The target is the inhibitor of g-type lysozyme from Avibacterium.

Target sequence: MKRLMLPLLGLGALFTLAGCAESSSKTENVPQVVIENQGFIQHYKGKIVGYDFKSYHFKANAGQVVTLTLKTTGDAEAFLFDREGYIYGEPYVLPLSGDHEVRVAQPRNSARKGKSASYELEIKVE

Starting minibinder sequence: QEEESIEYDPNISEEEIKKMSIKELKILLRKAWDYGDDDLGEIVLKVLKEKEGISEKKFKILFMVFKILRPDPENDPPLPSSSDIKMFKKFLQ

This is the structural model for those sequences.
Amino acid sequence: MKRLMLPLLGLGALFTLAGCAESSSKTENVPQVVIENQGFIQHYKGKIVGYDFKSYHFKANAGQVVTLTLKTTGDAEAFLFDREGYIYGEPYVLPLSGDHEVRVAQPRNSARKGKSASYELEIKVE
Amino acid sequence: QEEESIEYDPNISEEEIKKMSIKELKILLRKAWDYGDDDLGEIVLKVLKEKEGISEKKFKILFMVFKILRPDPENDPPLPSSSDIKMFKKFLQ
Repeated sequence: MKRLMLPLLGLGALFTLAGCAESSSKTENVPQVVIENQGFIQHYKGKIVGYDFKSYHFKANAGQVVTLTLKTTGDAEAFLFDREGYIYGEPYVLPLSGDHEVRVAQPRNSARKGKSASYELEIKVE
Repeated sequence: QEEESIEYDPNISEEEIKKMSIKELKILLRKAWDYGDDDLGEIVLKVLKEKEGISEKKFKILFMVFKILRPDPENDPPLPSSSDIKMFKKFLQ
């Protein structure tokens, strides 16, 4: 009756078709299904040149713990923007709830030489 | 104030660095920063850590800012927190 008659006949399969019959919709595994008050992991790839940088935003609550992992072909580094006392590689306890920003950029010496770096970033919030 | 008498010497020995006053060390640290000499900057900052009794955590933050702080702060954006940048700049005074 329900899905069976989805006969596409416009029944209120308000379910929106979470995709045809495959209810294991990707939405369950995509970063966007992560709830800010629960842990999650986000992955990004990018490339920067010179003094350019990339920004990545996530929502999380005060008291959650952030760990950044960056793999790079060059000198790229990842930082929590405007978070006092952040040290790369160490778990960082968020001091407030809301929007948080990760930046990927190059150290001054690499940036002024116009170097480029490709990277893979993992943002882990627990 | 413009410059002090300390010249930038990338080959200065650690023994010579250890004999410098705190004022001289801070001038050398600024010059190492200007030249992008992270190796010298780390050595100088470690000697300052010993002489001023700086914690390991504060040392790590100062060295992180040293490496990443841009030479022109008007260029958007500051990468470390403004608080850590302020601490680093005060430390250099």

Every structure and outcome described here is a computational prediction, and none is a laboratory measurement.

## Step 1: L79M

Binder loop residue L79, which rests against target A105, becomes methionine. The replacement has no predicted effect on binding. M79 only grazes target F79, F81 and D82, suggesting that the A105 contact is dispensable here. L79 stays.

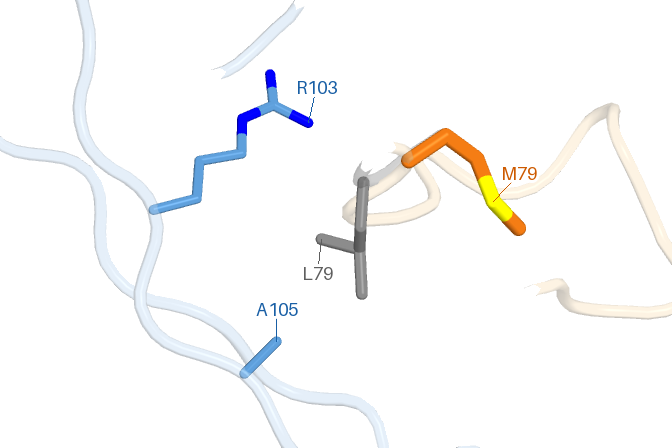
L79M with target R103 and A105, showing the old side chain in gray, the new in orange and target residues in blue. Dashes in these pictures mark polar contacts in a single prediction; only those that persist from model to model count as bonds in the text.

## Step 2: M64Q

In the binder's fourth helix, M64 lies against target F79. Predicted binding after M64Q is better than that of the starting design. Glutamine hydrogen-bonds to the backbone of target Y86 and Y88, probably satisfying polar groups that methionine cannot. Q64 enters the working design.

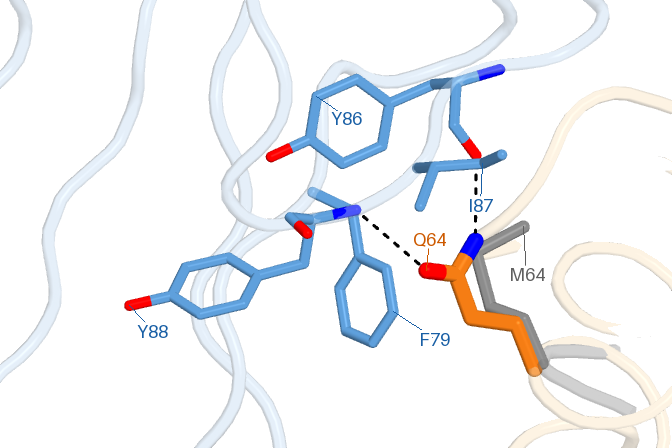
M64Q with target F79, Y86, I87 and Y88.

## Step 3: D76Y

Binder loop residue D76 has no steady target contact. If D76Y is made, the binder is expected to bind about equally well. Tyrosine meets target Y51, but binder R70 loses its hydrogen bond to the Y51 backbone, and the effects may cancel. D76 stays.

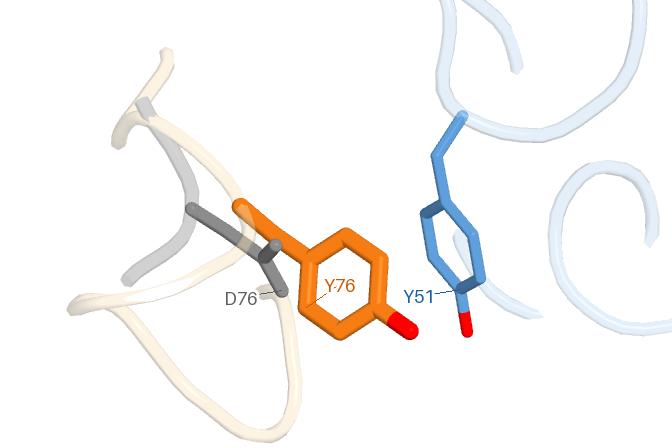
D76Y with target Y51.

## Step 4: I61E and S81D

Binder I61, in the fourth helix, contacts target G85 and I87, while loop residue S81 contacts target D82 and R83. Together, I61E and S81D are a predicted loss for binding. E61 hydrogen-bonds to the G85 backbone but sits near the like charge of target E84, and D81 has no steady contact. The pose shifts, and binder R70 leaves target Y51. Repulsion from this acidic loop is plausible, although neither replacement is isolated. Both are dropped.

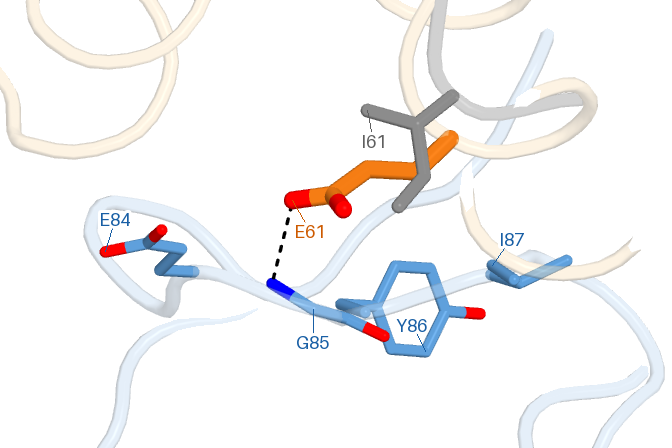
I61E with target E84, G85, Y86 and I87.

## Step 5: I61T and L79V

Binder I61 contacts target G85 and I87, and L79 now lightly touches target F79, F81, D82 and R103. Upon I61T and L79V, the complex is predicted to form less readily. T61 hardly reaches I87, binder K57 loses I87, and V79 only brushes target F81 and D82. Reduced nonpolar cover of I87 may be responsible, but either replacement could contribute. Neither is kept.

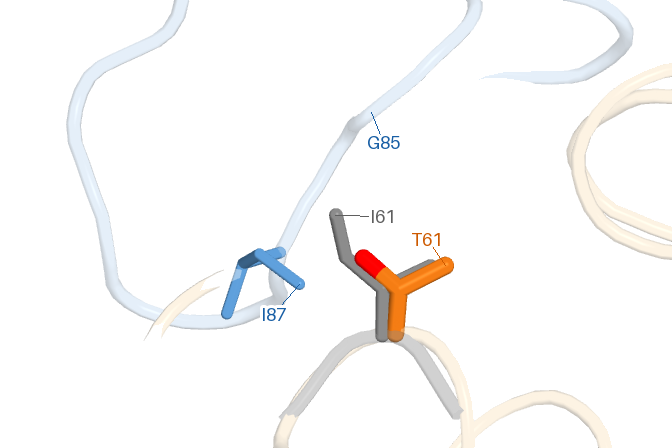
I61T with target G85 and I87.

## Step 6: S81R

Binder S81, lying against target D82 and R83, becomes arginine. This replacement is predicted to impair binding. Despite the acidic residues nearby, R81 forms no salt bridge and merely skims target F81 and D82. The site seems better suited to a small side chain, and S81 stays.

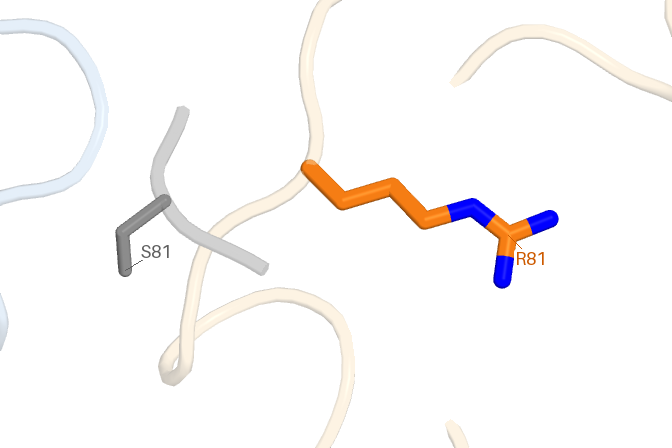
S81R, with the old binder laid onto the new pose and no target residue close enough to be drawn.

## Step 7: G36A

Binder loop residue G36 makes a backbone hydrogen bond to target N109. Modelled binding after G36A is better than that of the working design. Alanine preserves the bond and nestles against target N109 and R112, while binder F66 gains a backbone hydrogen bond to target R108. The methyl group probably fills a small gap beside the target helix. A36 is carried forward.

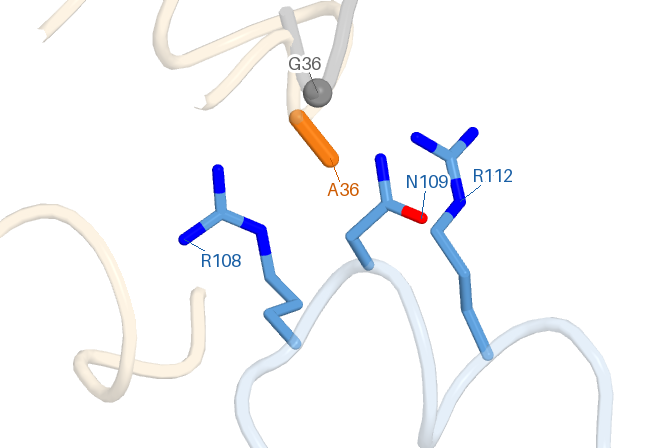
G36A with target R108, N109 and R112.

## Step 8: F66Q

Binder F66, in the fourth helix, bonds through its backbone to target R108. If F66Q is made, the binder is expected to bind worse. Q66 has no steady contact, binder W33 and L69 lose interactions with R108, and A36 loses its bond to target N109. The ring may therefore brace the surrounding binder structure. F66 stays.

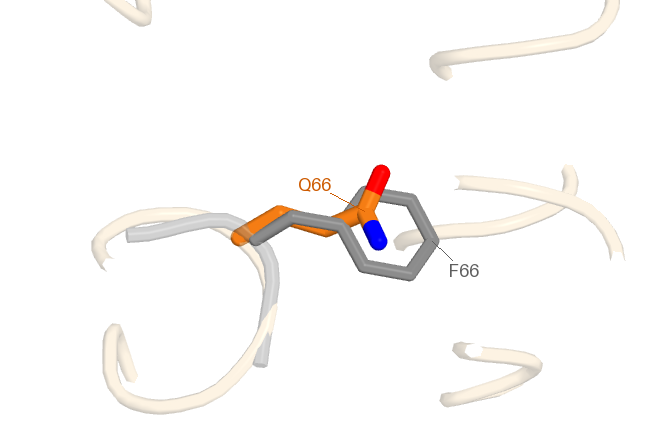
F66Q, with no target residue close enough to be drawn.

## Step 9: P77V

Binder loop residue P77 rests on target F53. In the prediction, P77V makes little difference to binding. V77 forms a backbone hydrogen bond to target R103, and binder P78 takes over F53, so the loop appears to redistribute its contacts. P77 stays.

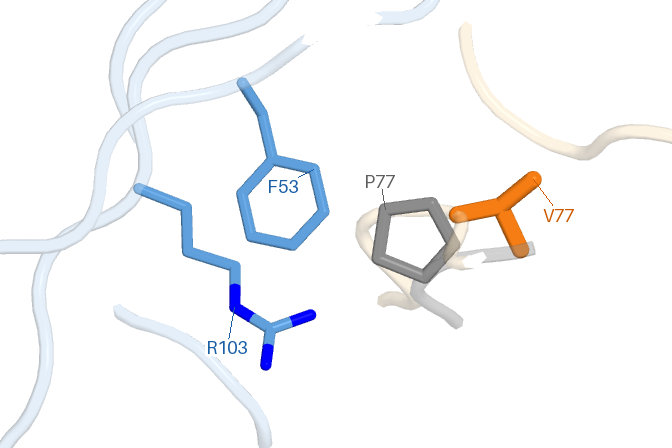
P77V with target F53 and R103.

## Step 10: Q64R

Binder Q64 hydrogen-bonds to the backbone of target Y86 and Y88. Upon Q64R, the complex is predicted to form less readily. Arginine loses those bonds and makes only glancing contact with target F79 and Y86. The site apparently favors a neutral amide over a longer, charged donor. Q64 stays.

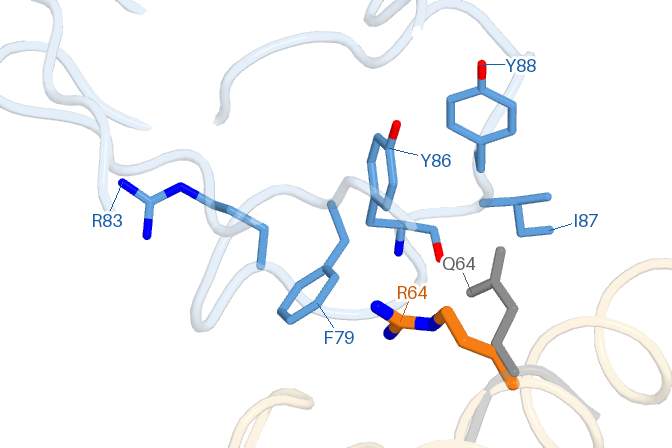
Q64R with target F79, R83, Y86, I87 and Y88.

## Step 11: L69F and S81R

Binder loop residue L69 bonds through its backbone to target R108, and S81 contacts target D82 and R83. Introduced together, L69F and S81R impair predicted binding. Both new residues touch the target only faintly, and binder W33 and F66 lose interactions with R108. Since S81R is unfavorable alone, the effect of L69F remains uncertain. Both are dropped.

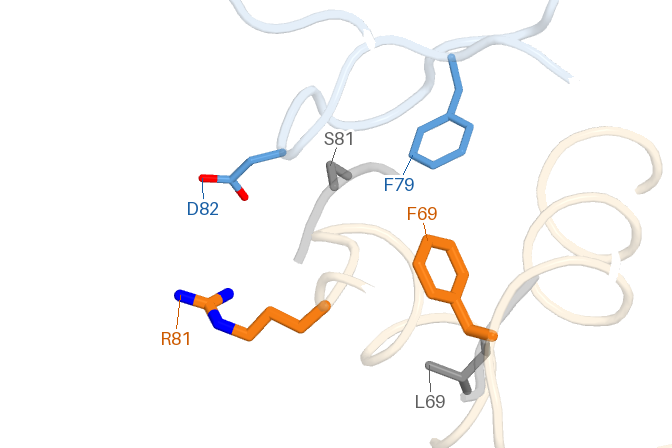
S81R and L69F with target F79 and D82, the old binder laid onto the new pose.

## Step 12: P80R

Binder loop residue P80 grazes target F79 through D82. Computed binding after P80R is on par with that of the working design. R80 hydrogen-bonds to the backbone of target Y86, but binder Q64 loses its bonds to Y86 and Y88, suggesting an even exchange. P80R is not adopted.

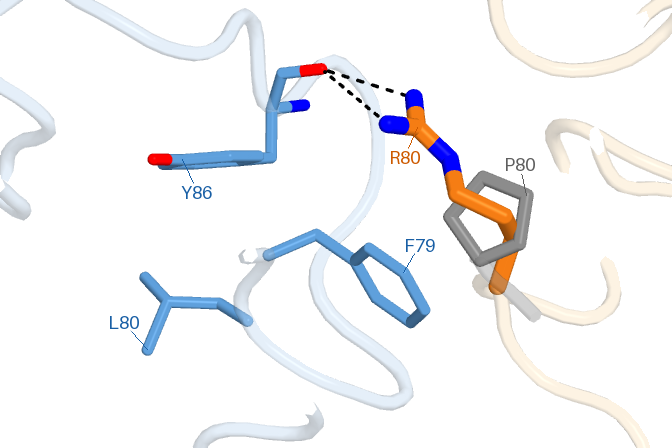
P80R with target F79, L80 and Y86.

## Step 13: K57I and D84K

Binder K57, in the fourth helix, contacts target I87. Binder D84, in the fifth, contacts target E84 and hydrogen-bonds to the G85 backbone. If K57I and D84K are made, the binder is expected to bind far worse. I57 retains I87, while K84 switches its bond to the target Y86 backbone. Binder Q64 loses its hydrogen bonds, and F66 its bond to target R108. This disruption may contribute, but blame cannot be assigned to either replacement. Neither is kept.

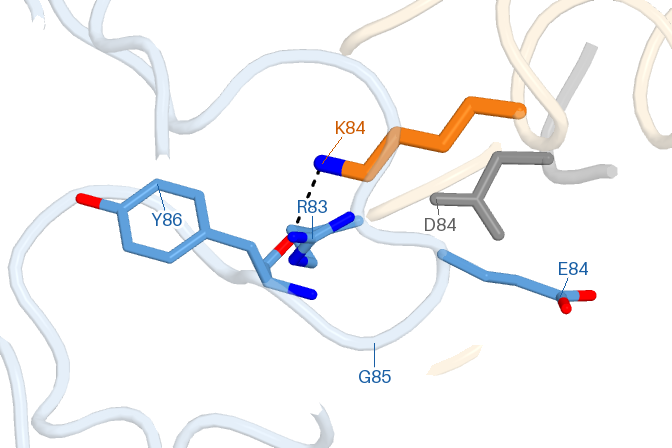
D84K with target R83, E84, G85 and Y86.

## Step 14: I68M and P80Q

Binder I68, in the fourth helix, contacts target F79, and P80 grazes target F79 through D82. Together, I68M and P80Q are a predicted gain for binding. M68 spreads across target E77, F79, A105, Q106 and P107, while binder Q80 and Q64 settle against F79. Flexible, unbranched side chains may cover this surface more fully, although their separate contributions are unknown. Both enter the working design.

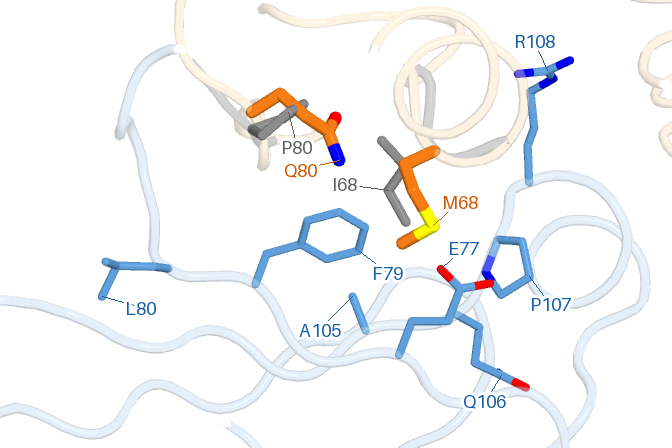
I68M and P80Q with target E77, F79, L80, A105, Q106, P107 and R108.

## Step 15: F66Y

Binder F66 still bonds through its backbone to target R108. Upon F66Y, the complex is predicted to form about as readily. Y66 has no steady contact, and binder Q64 and M68 move from target F79 toward Y88. Glutamine and tyrosine both lose the R108 bond, so the retained ring probably explains why tyrosine is tolerated. F66 stays.

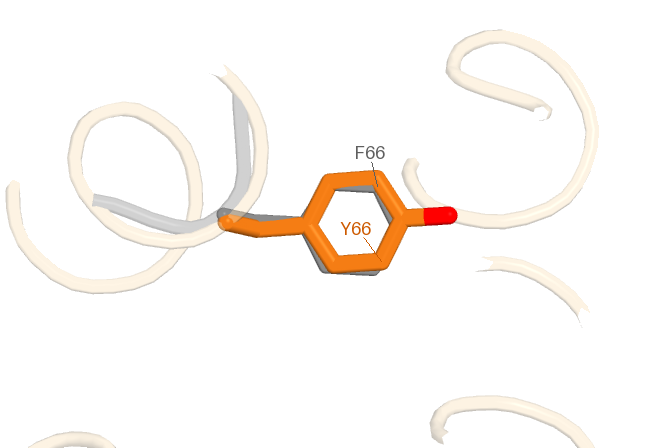
F66Y, with no target residue close enough to be drawn.

## Step 16: P71I

Binder loop residue P71 contacts target Y51 and R108. Introducing P71I leaves predicted binding essentially unchanged. I71 retains only R108, while binder F66 loses its bond to R108 and Q80 leaves target F79. The contacts do not explain why these losses are tolerated. P71 stays.

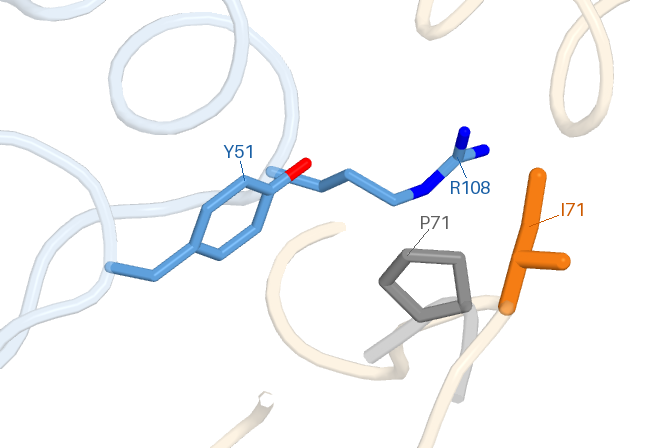
P71I with target Y51 and R108.

## The resulting design

The best design carries G36A, M64Q, I68M and P80Q. Its interface is modelled with confidence, and its predicted binding is far better than that of the start.

Final sequence: QEEESIEYDPNISEEEIKKMSIKELKILLRKAWDYADDDLGEIVLKVLKEKEGISEKKFKILFQVFKMLRPDPENDPPLQSSSDIKMFKKFLQ

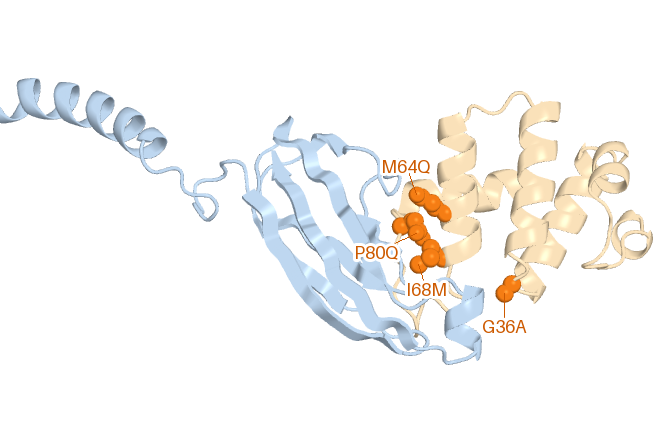
The final complex, with the target pale blue, the binder pale orange and side chains differing from the start as orange spheres.

## What the target favors

The predictions favor a neutral amide at binder position 64, facing the backbone of target Y86 and Y88, and alanine at 36, against target N109 and R112. Around target F79, they favor methionine at binder 68 together with glutamine at 80. An aromatic ring at binder 66 appears to support the backbone bonds between the binder and the target helix around R108. Binder positions 71, 76, 77 and 79 each tolerate the single replacement tried.

The predictions disfavor arginine at binder 64 or 81 and glutamine at 66. Evidence from paired replacements more tentatively supports keeping isoleucine at binder 61 against target I87, avoiding added acids beside target D82 and E84, and preserving binder K57 and D84, whose joint replacement gives the largest predicted loss.